# Shaping a nanobody against ribosomal protein bL21

The target was bacterial large ribosomal subunit protein bL21: MYAVINFKGHQYKVKEGDKFVVNRLETEEGKNLTVKEVLMTFDEAETDIKVGHPFVEGGKVELKVLSHRLGDKIRVFKMKAKKRYMRNKGHRQNETVVEVVKIG

The starting nanobody, numbered sequentially along its chain, was: EVQLVESGGGLVQAGESLRLSCAASGSISDYKYLGWYRQPPGKQREGVAAIIIGGFIKYAESVKGRFAISKANAKNTVYLQMNSLRPEDTAVYYCKVILGYDEYWGQGTQVTVSS

Folding the sequences together gives this model.
């Protein structure tokens, strides 16, 4: 079972067990959250496709928060020019890793 | 009412390529689903490749790496490039689109792959 969801202004194609990265959430590690903005659902064989109007009625995707973290560093170039430590704390994005635990 | 006209099917030998086209009579730019199904002899119809709402692309496991779906909005056409064809790819291939809230199917085009 797959779903296309709208979450925090972005769209994701997801399947149960998938892990993906989003902008930092307020939800604590180990807690779940439910996404109801489900644009479409379909099976692996695409024999049963449900399209939302705008969202699939009764559709939901349960996500589990696995961790919160800072994203990858940027601006490595400045380290070469100045012999300074890289100043990337202000240029890292706060991230949350989630797992798709259930579709439907 | 949108009509779909499929073309590009035929008889080829294993290892050869074909390109299927599905021309829609109306705009496909607001699609929810643009895809290809196939029905092998004596079997149920199965999904092959799709471009899905949000621009996501999905392939059946059996065709990954060999088939490529694409579209040309200006021509209201969906394509299926089929490379390294195998006898088990023999089927009637159907175009399916979902535009707005309506589902449309083509009449199908036969692809036969001989060994």

All structures and binding effects were predicted by computation, and none was measured.

## CDR2 and the neighboring CDR1

The first variant combined G54S and F56V in the binder's CDR2, and it was predicted to be very harmful relative to the start. G54 had only grazed target Q11, whereas F56 had lain against target V4, Q11, Y12 and K13. The variant could not be placed reliably on the target. Valine probably could not span that patch as a ring did, although serine may have contributed.

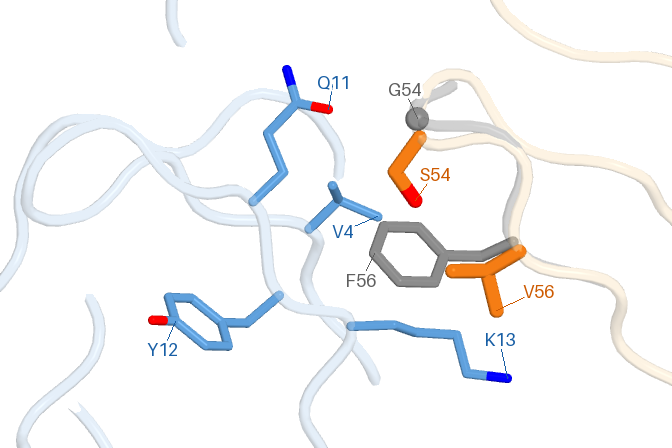
G54S and F56V overlaid on the earlier pose, with old side chains gray, new ones orange, and target V4, Q11, Y12 and K13 blue. Dashes in these pictures mark polar contacts in a single prediction; the text follows the consensus of the predictions, so the two can differ.

A50V, also in CDR2, gave a large predicted loss. The alanine had just reached target E46, and no dependable complex emerged with valine. So light a contact explained little, though a branched side chain may have lacked room.

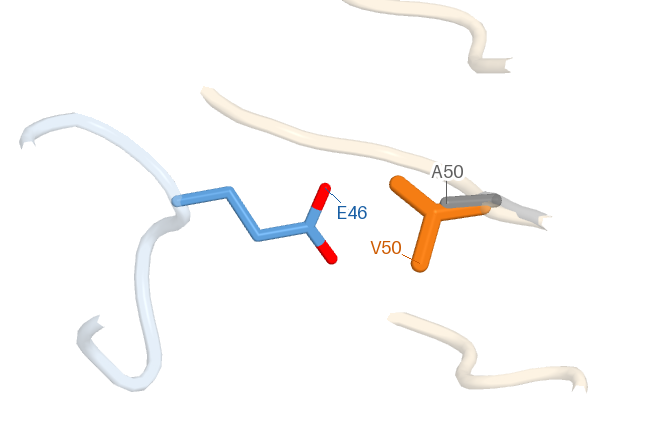
A50V beside target E46, overlaid on the earlier pose.

For Y33H in CDR1, the predicted effect was strongly negative. Tyrosine had hydrogen-bonded to target E46 and rested against both E46 and I49. With histidine, the binding arrangement became uncertain. Its smaller, more polar ring plausibly covered this partly hydrophobic surface less well.

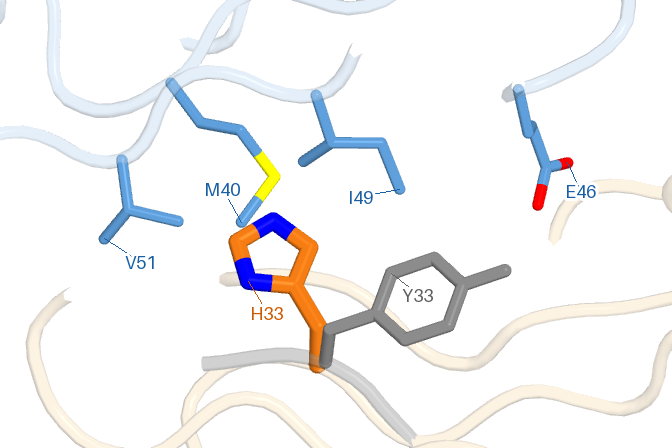
Y33H on the earlier pose, near target M40, E46, I49 and V51.

G54H made the nanobody much less likely to bind, by the model. Glycine's faint contact with target Q11 offered no clear explanation, and the histidine's contacts could not be established.

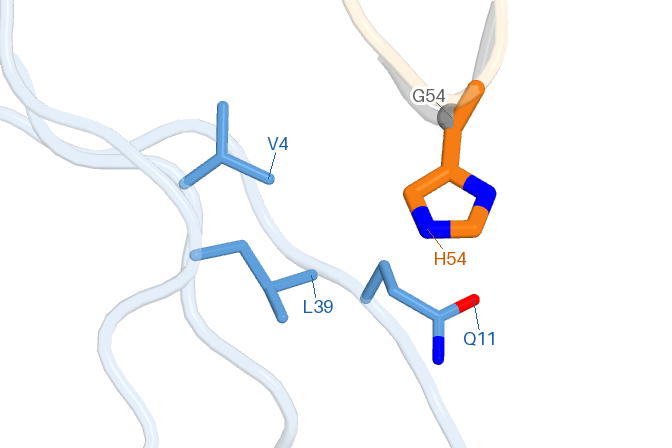
G54H with target V4, Q11 and L39.

Pairing I53V in CDR2 with K96A in CDR3 was predicted to be damaging. I53 had nestled against target V4 and M40, while K96 had merely brushed target I49. The variant had no trustworthy placement. Shortening the isoleucine may have loosened hydrophobic packing, but the two effects could not be separated.

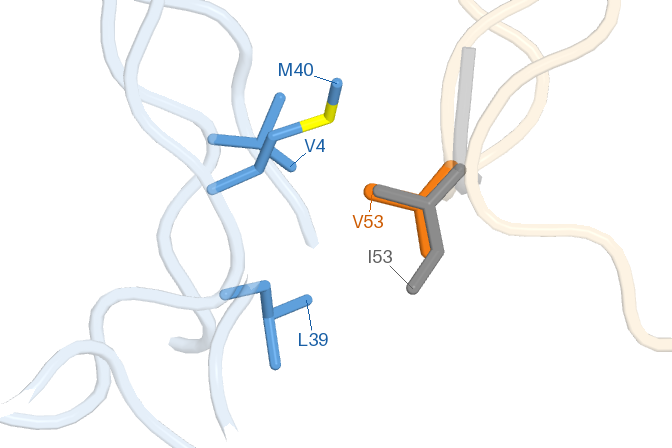
I53V with target V4, L39 and M40.

F56L together with Y101R in CDR3 brought a large predicted loss. The mutations removed the aromatic rings that had met the target's V4 and Q11–K13 patch and its H53, respectively, and left the complex poorly defined. Leucine is hydrophobic, but it may have been a poor substitute for phenylalanine's flat face.

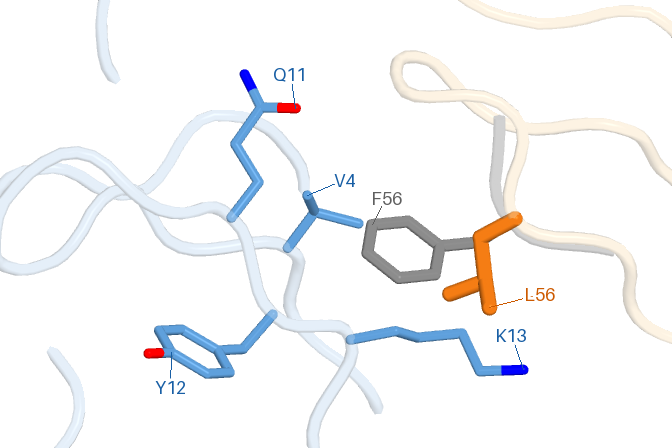
F56L on the earlier pose, facing target V4, Q11, Y12 and K13.

The CDR2 pair A50W and K58R was predicted to be highly damaging. K58 had leaned on target Y2, F42 and E44, hydrogen-bonded to the E44 backbone, and formed salt bridges with E44 and E46. No new contacts could be assigned. Since arginine kept the charge, crowding by tryptophan was a plausible cause, consistent with A50V.

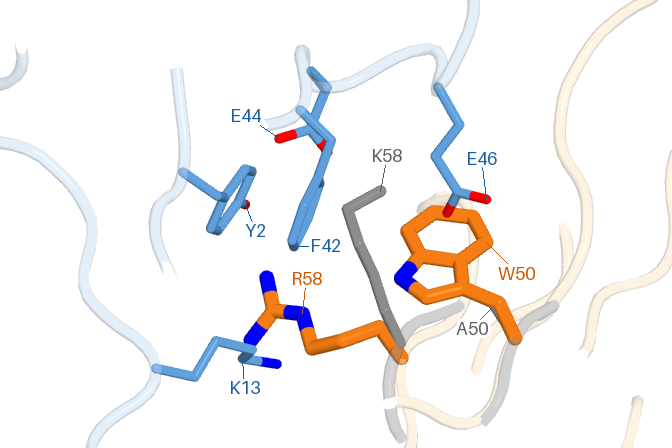
A50W and K58R on the earlier pose, near target Y2, F42, E44 and E46.

With A50K and K58R, the predicted effect was again strongly negative. Lysine at binder position 50 could in principle have paired with nearby target E46, yet the model settled on no clear binding mode. Every replacement of A50 had added bulk, suggesting limited space, although K58R was never tested alone.

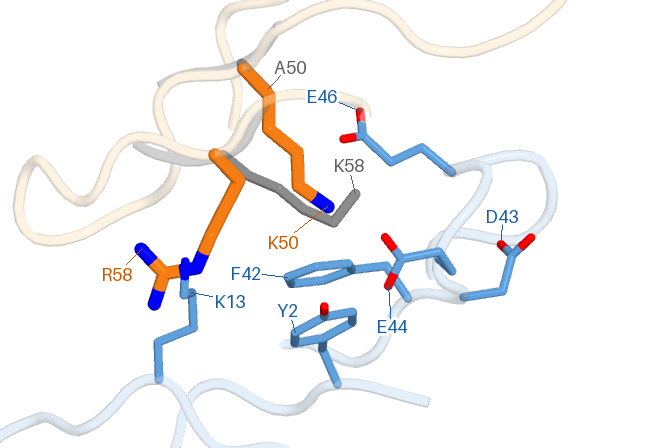
A50K and K58R on the earlier pose, near target F42, D43, E44 and E46.

## Around target M40 and F42

Y33V with I52V in CDR2 was predicted to be very harmful. Y33 had engaged target E46 and I49, and I52 had covered target M40 and F42. The variant's placement was unresolved. Both side chains became smaller, so they probably filled less of this surface, and valine could not supply tyrosine's hydrogen bond.

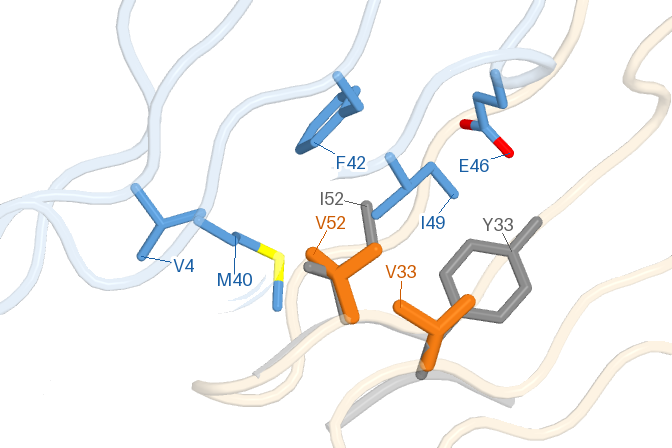
Y33V and I52V with target M40, F42, E46 and I49.

Y33W with G55D in CDR2 was predicted to be helpful, and this variant replaced the start as the best design so far. Tryptophan gave up the hydrogen bond to target E46 but stayed against E46 and I49 while extending to M40 and F42. Binder position 55 had no lasting target contact before or after. Elsewhere, binder I98 gained packing with target I49 and binder Y101 with target V51, while binder K58 lost its packing with target E44. Broader hydrophobic coverage by the larger ring was a likely explanation, though G55D may have helped indirectly.

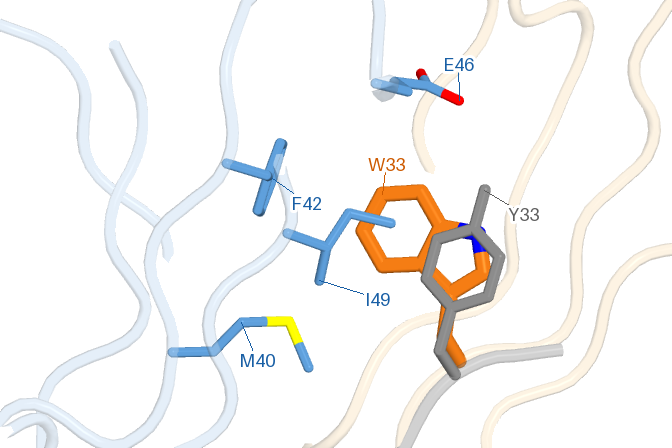
Y33W with target M40, F42, E46 and I49.

Adding F56V and the CDR3 mutation I98V to that design produced a large predicted loss. F56 had still occupied the patch around target Y12, and I98 had bridged target I49 and V51. No reliable complex remained, perhaps because the shorter side chains left gaps at one or both sites.

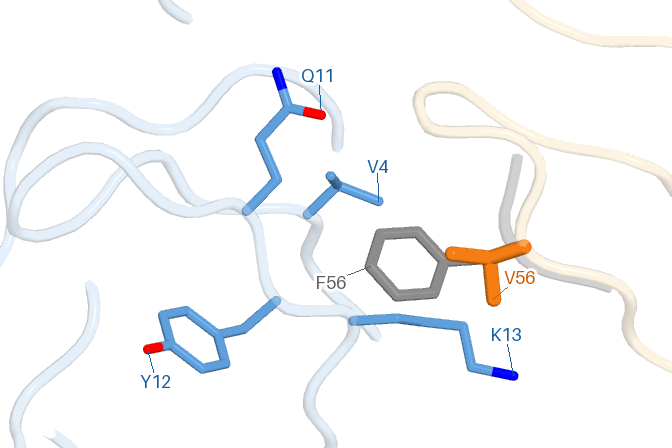
F56V on the earlier pose, facing target V4, Q11, Y12 and K13.

I52Q and F56L made binding much less likely, by the model. Glutamine put a polar amide where isoleucine had met the nonpolar target residues M40 and F42, and leucine replaced the ring beside target Y12. Either could have disrupted packing, but the new geometry was too uncertain to tell.

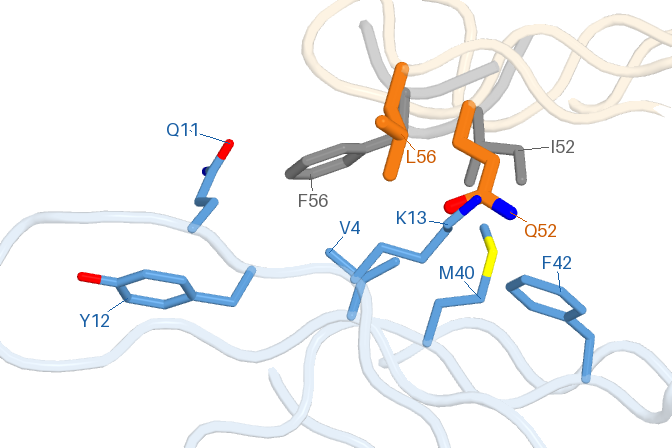
I52Q and F56L on the earlier pose, near target V4, Y12, M40 and F42.

K58V combined with Y101R gave a predicted gain, and both joined W33 and D55 in the best design so far. Valine retained contact with target F42 but lost lysine's packing with Y2, its hydrogen bond to the E44 backbone and its salt bridges with E44 and E46. Arginine stayed against target H53 but lost V51, and binder I53 shifted from target V4 to L39.

These mostly lost contacts did not explain the gain, and neither mutation could be credited alone. The salt bridges were apparently dispensable, perhaps because pairing charges often barely repays the cost of removing their surrounding water.

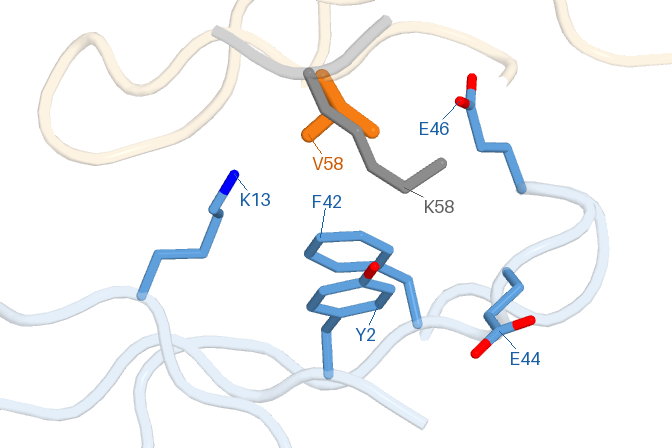
K58V with target Y2, K13, F42, E44 and E46.

## Around target V51, L39 and Q11

K32Y in CDR1 was predicted to be highly damaging. Like lysine, tyrosine lay against target V51, and it added packing with target G52 and a hydrogen bond to that residue's backbone. Binder I53 also regained target V4. The contacts did not account for the loss, which showed that a more extensive interface need not fare better.

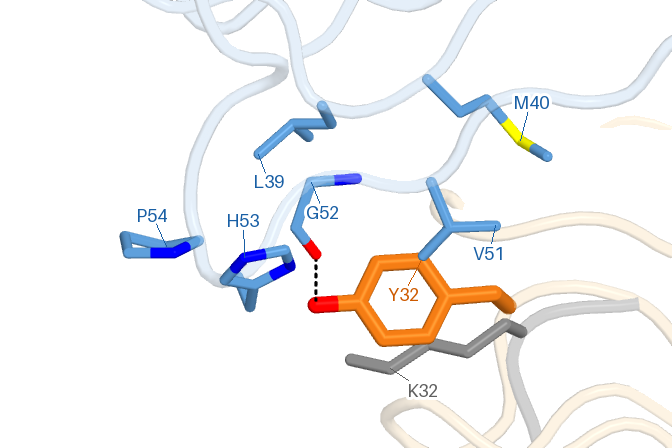
K32Y with target V51, G52, H53 and P54.

For I52Y with I53K, the predicted effect was strongly negative. Between them, the isoleucines had covered target L39, M40 and F42, and without them the nanobody found no convincing position. Tyrosine may have been too bulky, and lysine's charge would have been costly to bury against these hydrophobic residues.

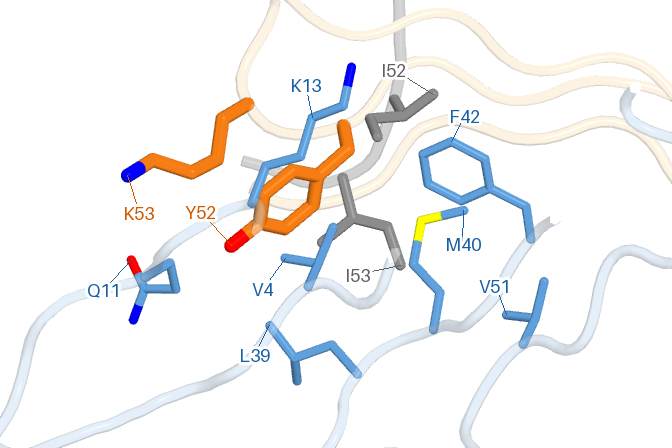
I52Y and I53K with target V4, L39, M40 and F42.

G54Y was predicted to be advantageous and was carried into the best design so far. Where glycine had hardly reached target Q11, tyrosine settled against Q11 and L39, and binder I53 recovered its contact with target V4. As the only mutation, G54Y earned the credit, probably by covering unused surface. Histidine had fared badly here, perhaps because its ring was smaller and more polar, although it had been tested in the starting design.

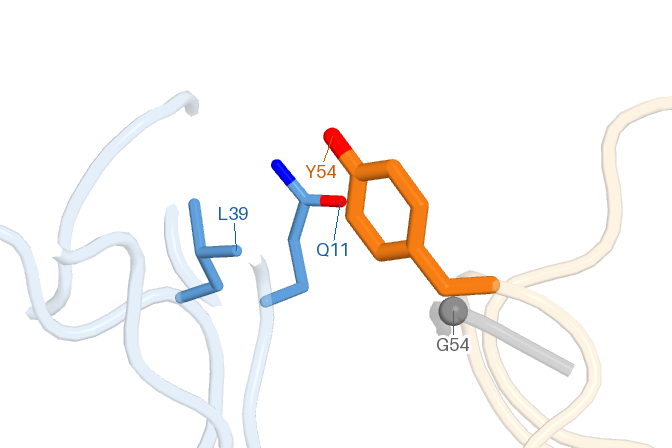
G54Y with target Q11 and L39.

F56L with I98N resulted in a large predicted loss. Leucine kept target V4 but no longer reached Q11, Y12 or K13. Asparagine only skimmed target I49, where isoleucine had fitted against I49 and V51, and binder R101 lost target H53. Packing thus thinned under both CDR2 and CDR3, and either change could have driven the result.

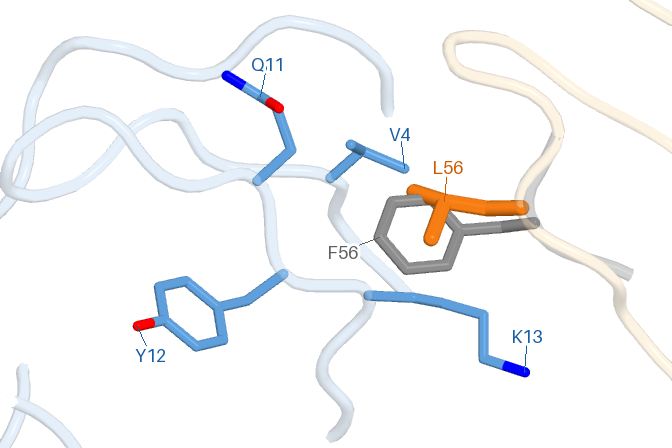
F56L with target V4, Q11, Y12 and K13.

A variant carrying F56R and the CDR3 mutation G100R was far less likely to bind, by the model. F56 had spanned target V4 and Q11–K13, while G100 had lightly touched target H53. Neither arginine could be located with confidence. A positive charge near target K13 may have been unfavorable, as may extra bulk in CDR3.

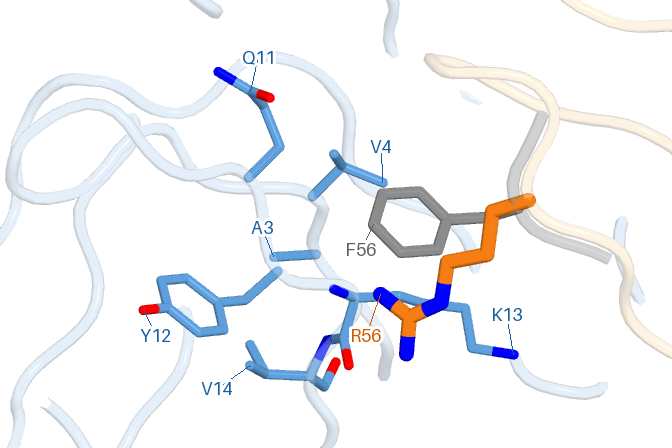
F56R on the earlier pose, near target V4, Q11, Y12 and K13.

K32L with Y54L was predicted to be very harmful. L32 preserved lysine's contact with target V51, whereas L54 kept target Q11 but lost L39. Leucine's shorter reach at position 54 was one possible cause. However, K32Y had already suggested that binder position 32 was sensitive even when its contact survived.

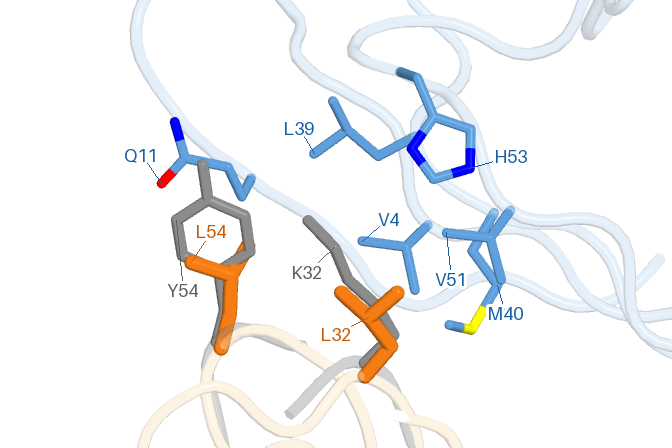
K32L and Y54L with target Q11, L39 and V51.

## The whole interface

The best design overall carried Y33W, G54Y, G55D, K58V and Y101R. It showed a large predicted gain over the start, and its interface was modelled with confidence.

Its sequence was: EVQLVESGGGLVQAGESLRLSCAASGSISDYKWLGWYRQPPGKQREGVAAIIIYDFIVYAESVKGRFAISKANAKNTVYLQMNSLRPEDTAVYYCKVILGRDEYWGQGTQVTVSS

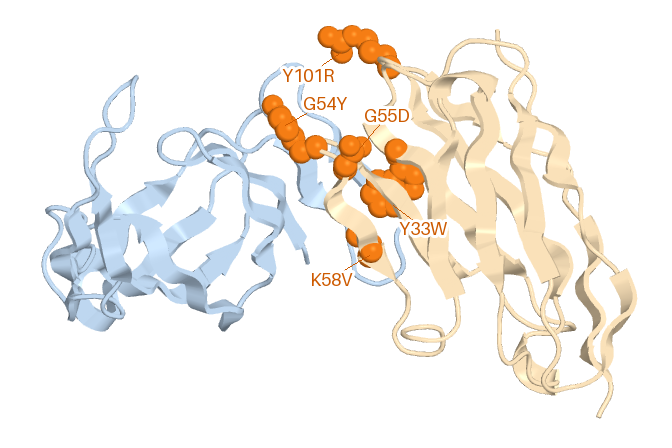
The final complex, with the target pale blue, the binder pale orange, and side chains that differ from the start as orange spheres.

The predictions favored broad hydrophobic and aromatic coverage of the target's strands. Binder W33 covered target M40, F42, E46 and I49, binder Y54 reached target Q11 and L39, and binder F56 spanned target V4 and Q11–K13. Among these rings, the aliphatic binder residues I52, I53 and V58 filled in over target V4, L39, M40 and F42, while binder I98 met target I49 and V51.

Around that core, the long side chains of binder K32 and R101 rested on target V51 and H53, respectively. Hydrogen bonds joined the binder's framework residue Y37 to the backbone of target E46, the backbone of binder G47 to that of target A45, and the backbone of binder I57 to target K13.

For this target, the predictions favored large aromatic side chains at binder positions 33 and 54, phenylalanine at 56, isoleucine at 52, 53 and 98, alanine at 50 and lysine at 32. Salt bridges from position 58 were not required. They disfavored enlarging position 50, and they disfavored shrinking the hydrophobic contact residues or making them polar or charged, although much of that evidence came from paired mutations.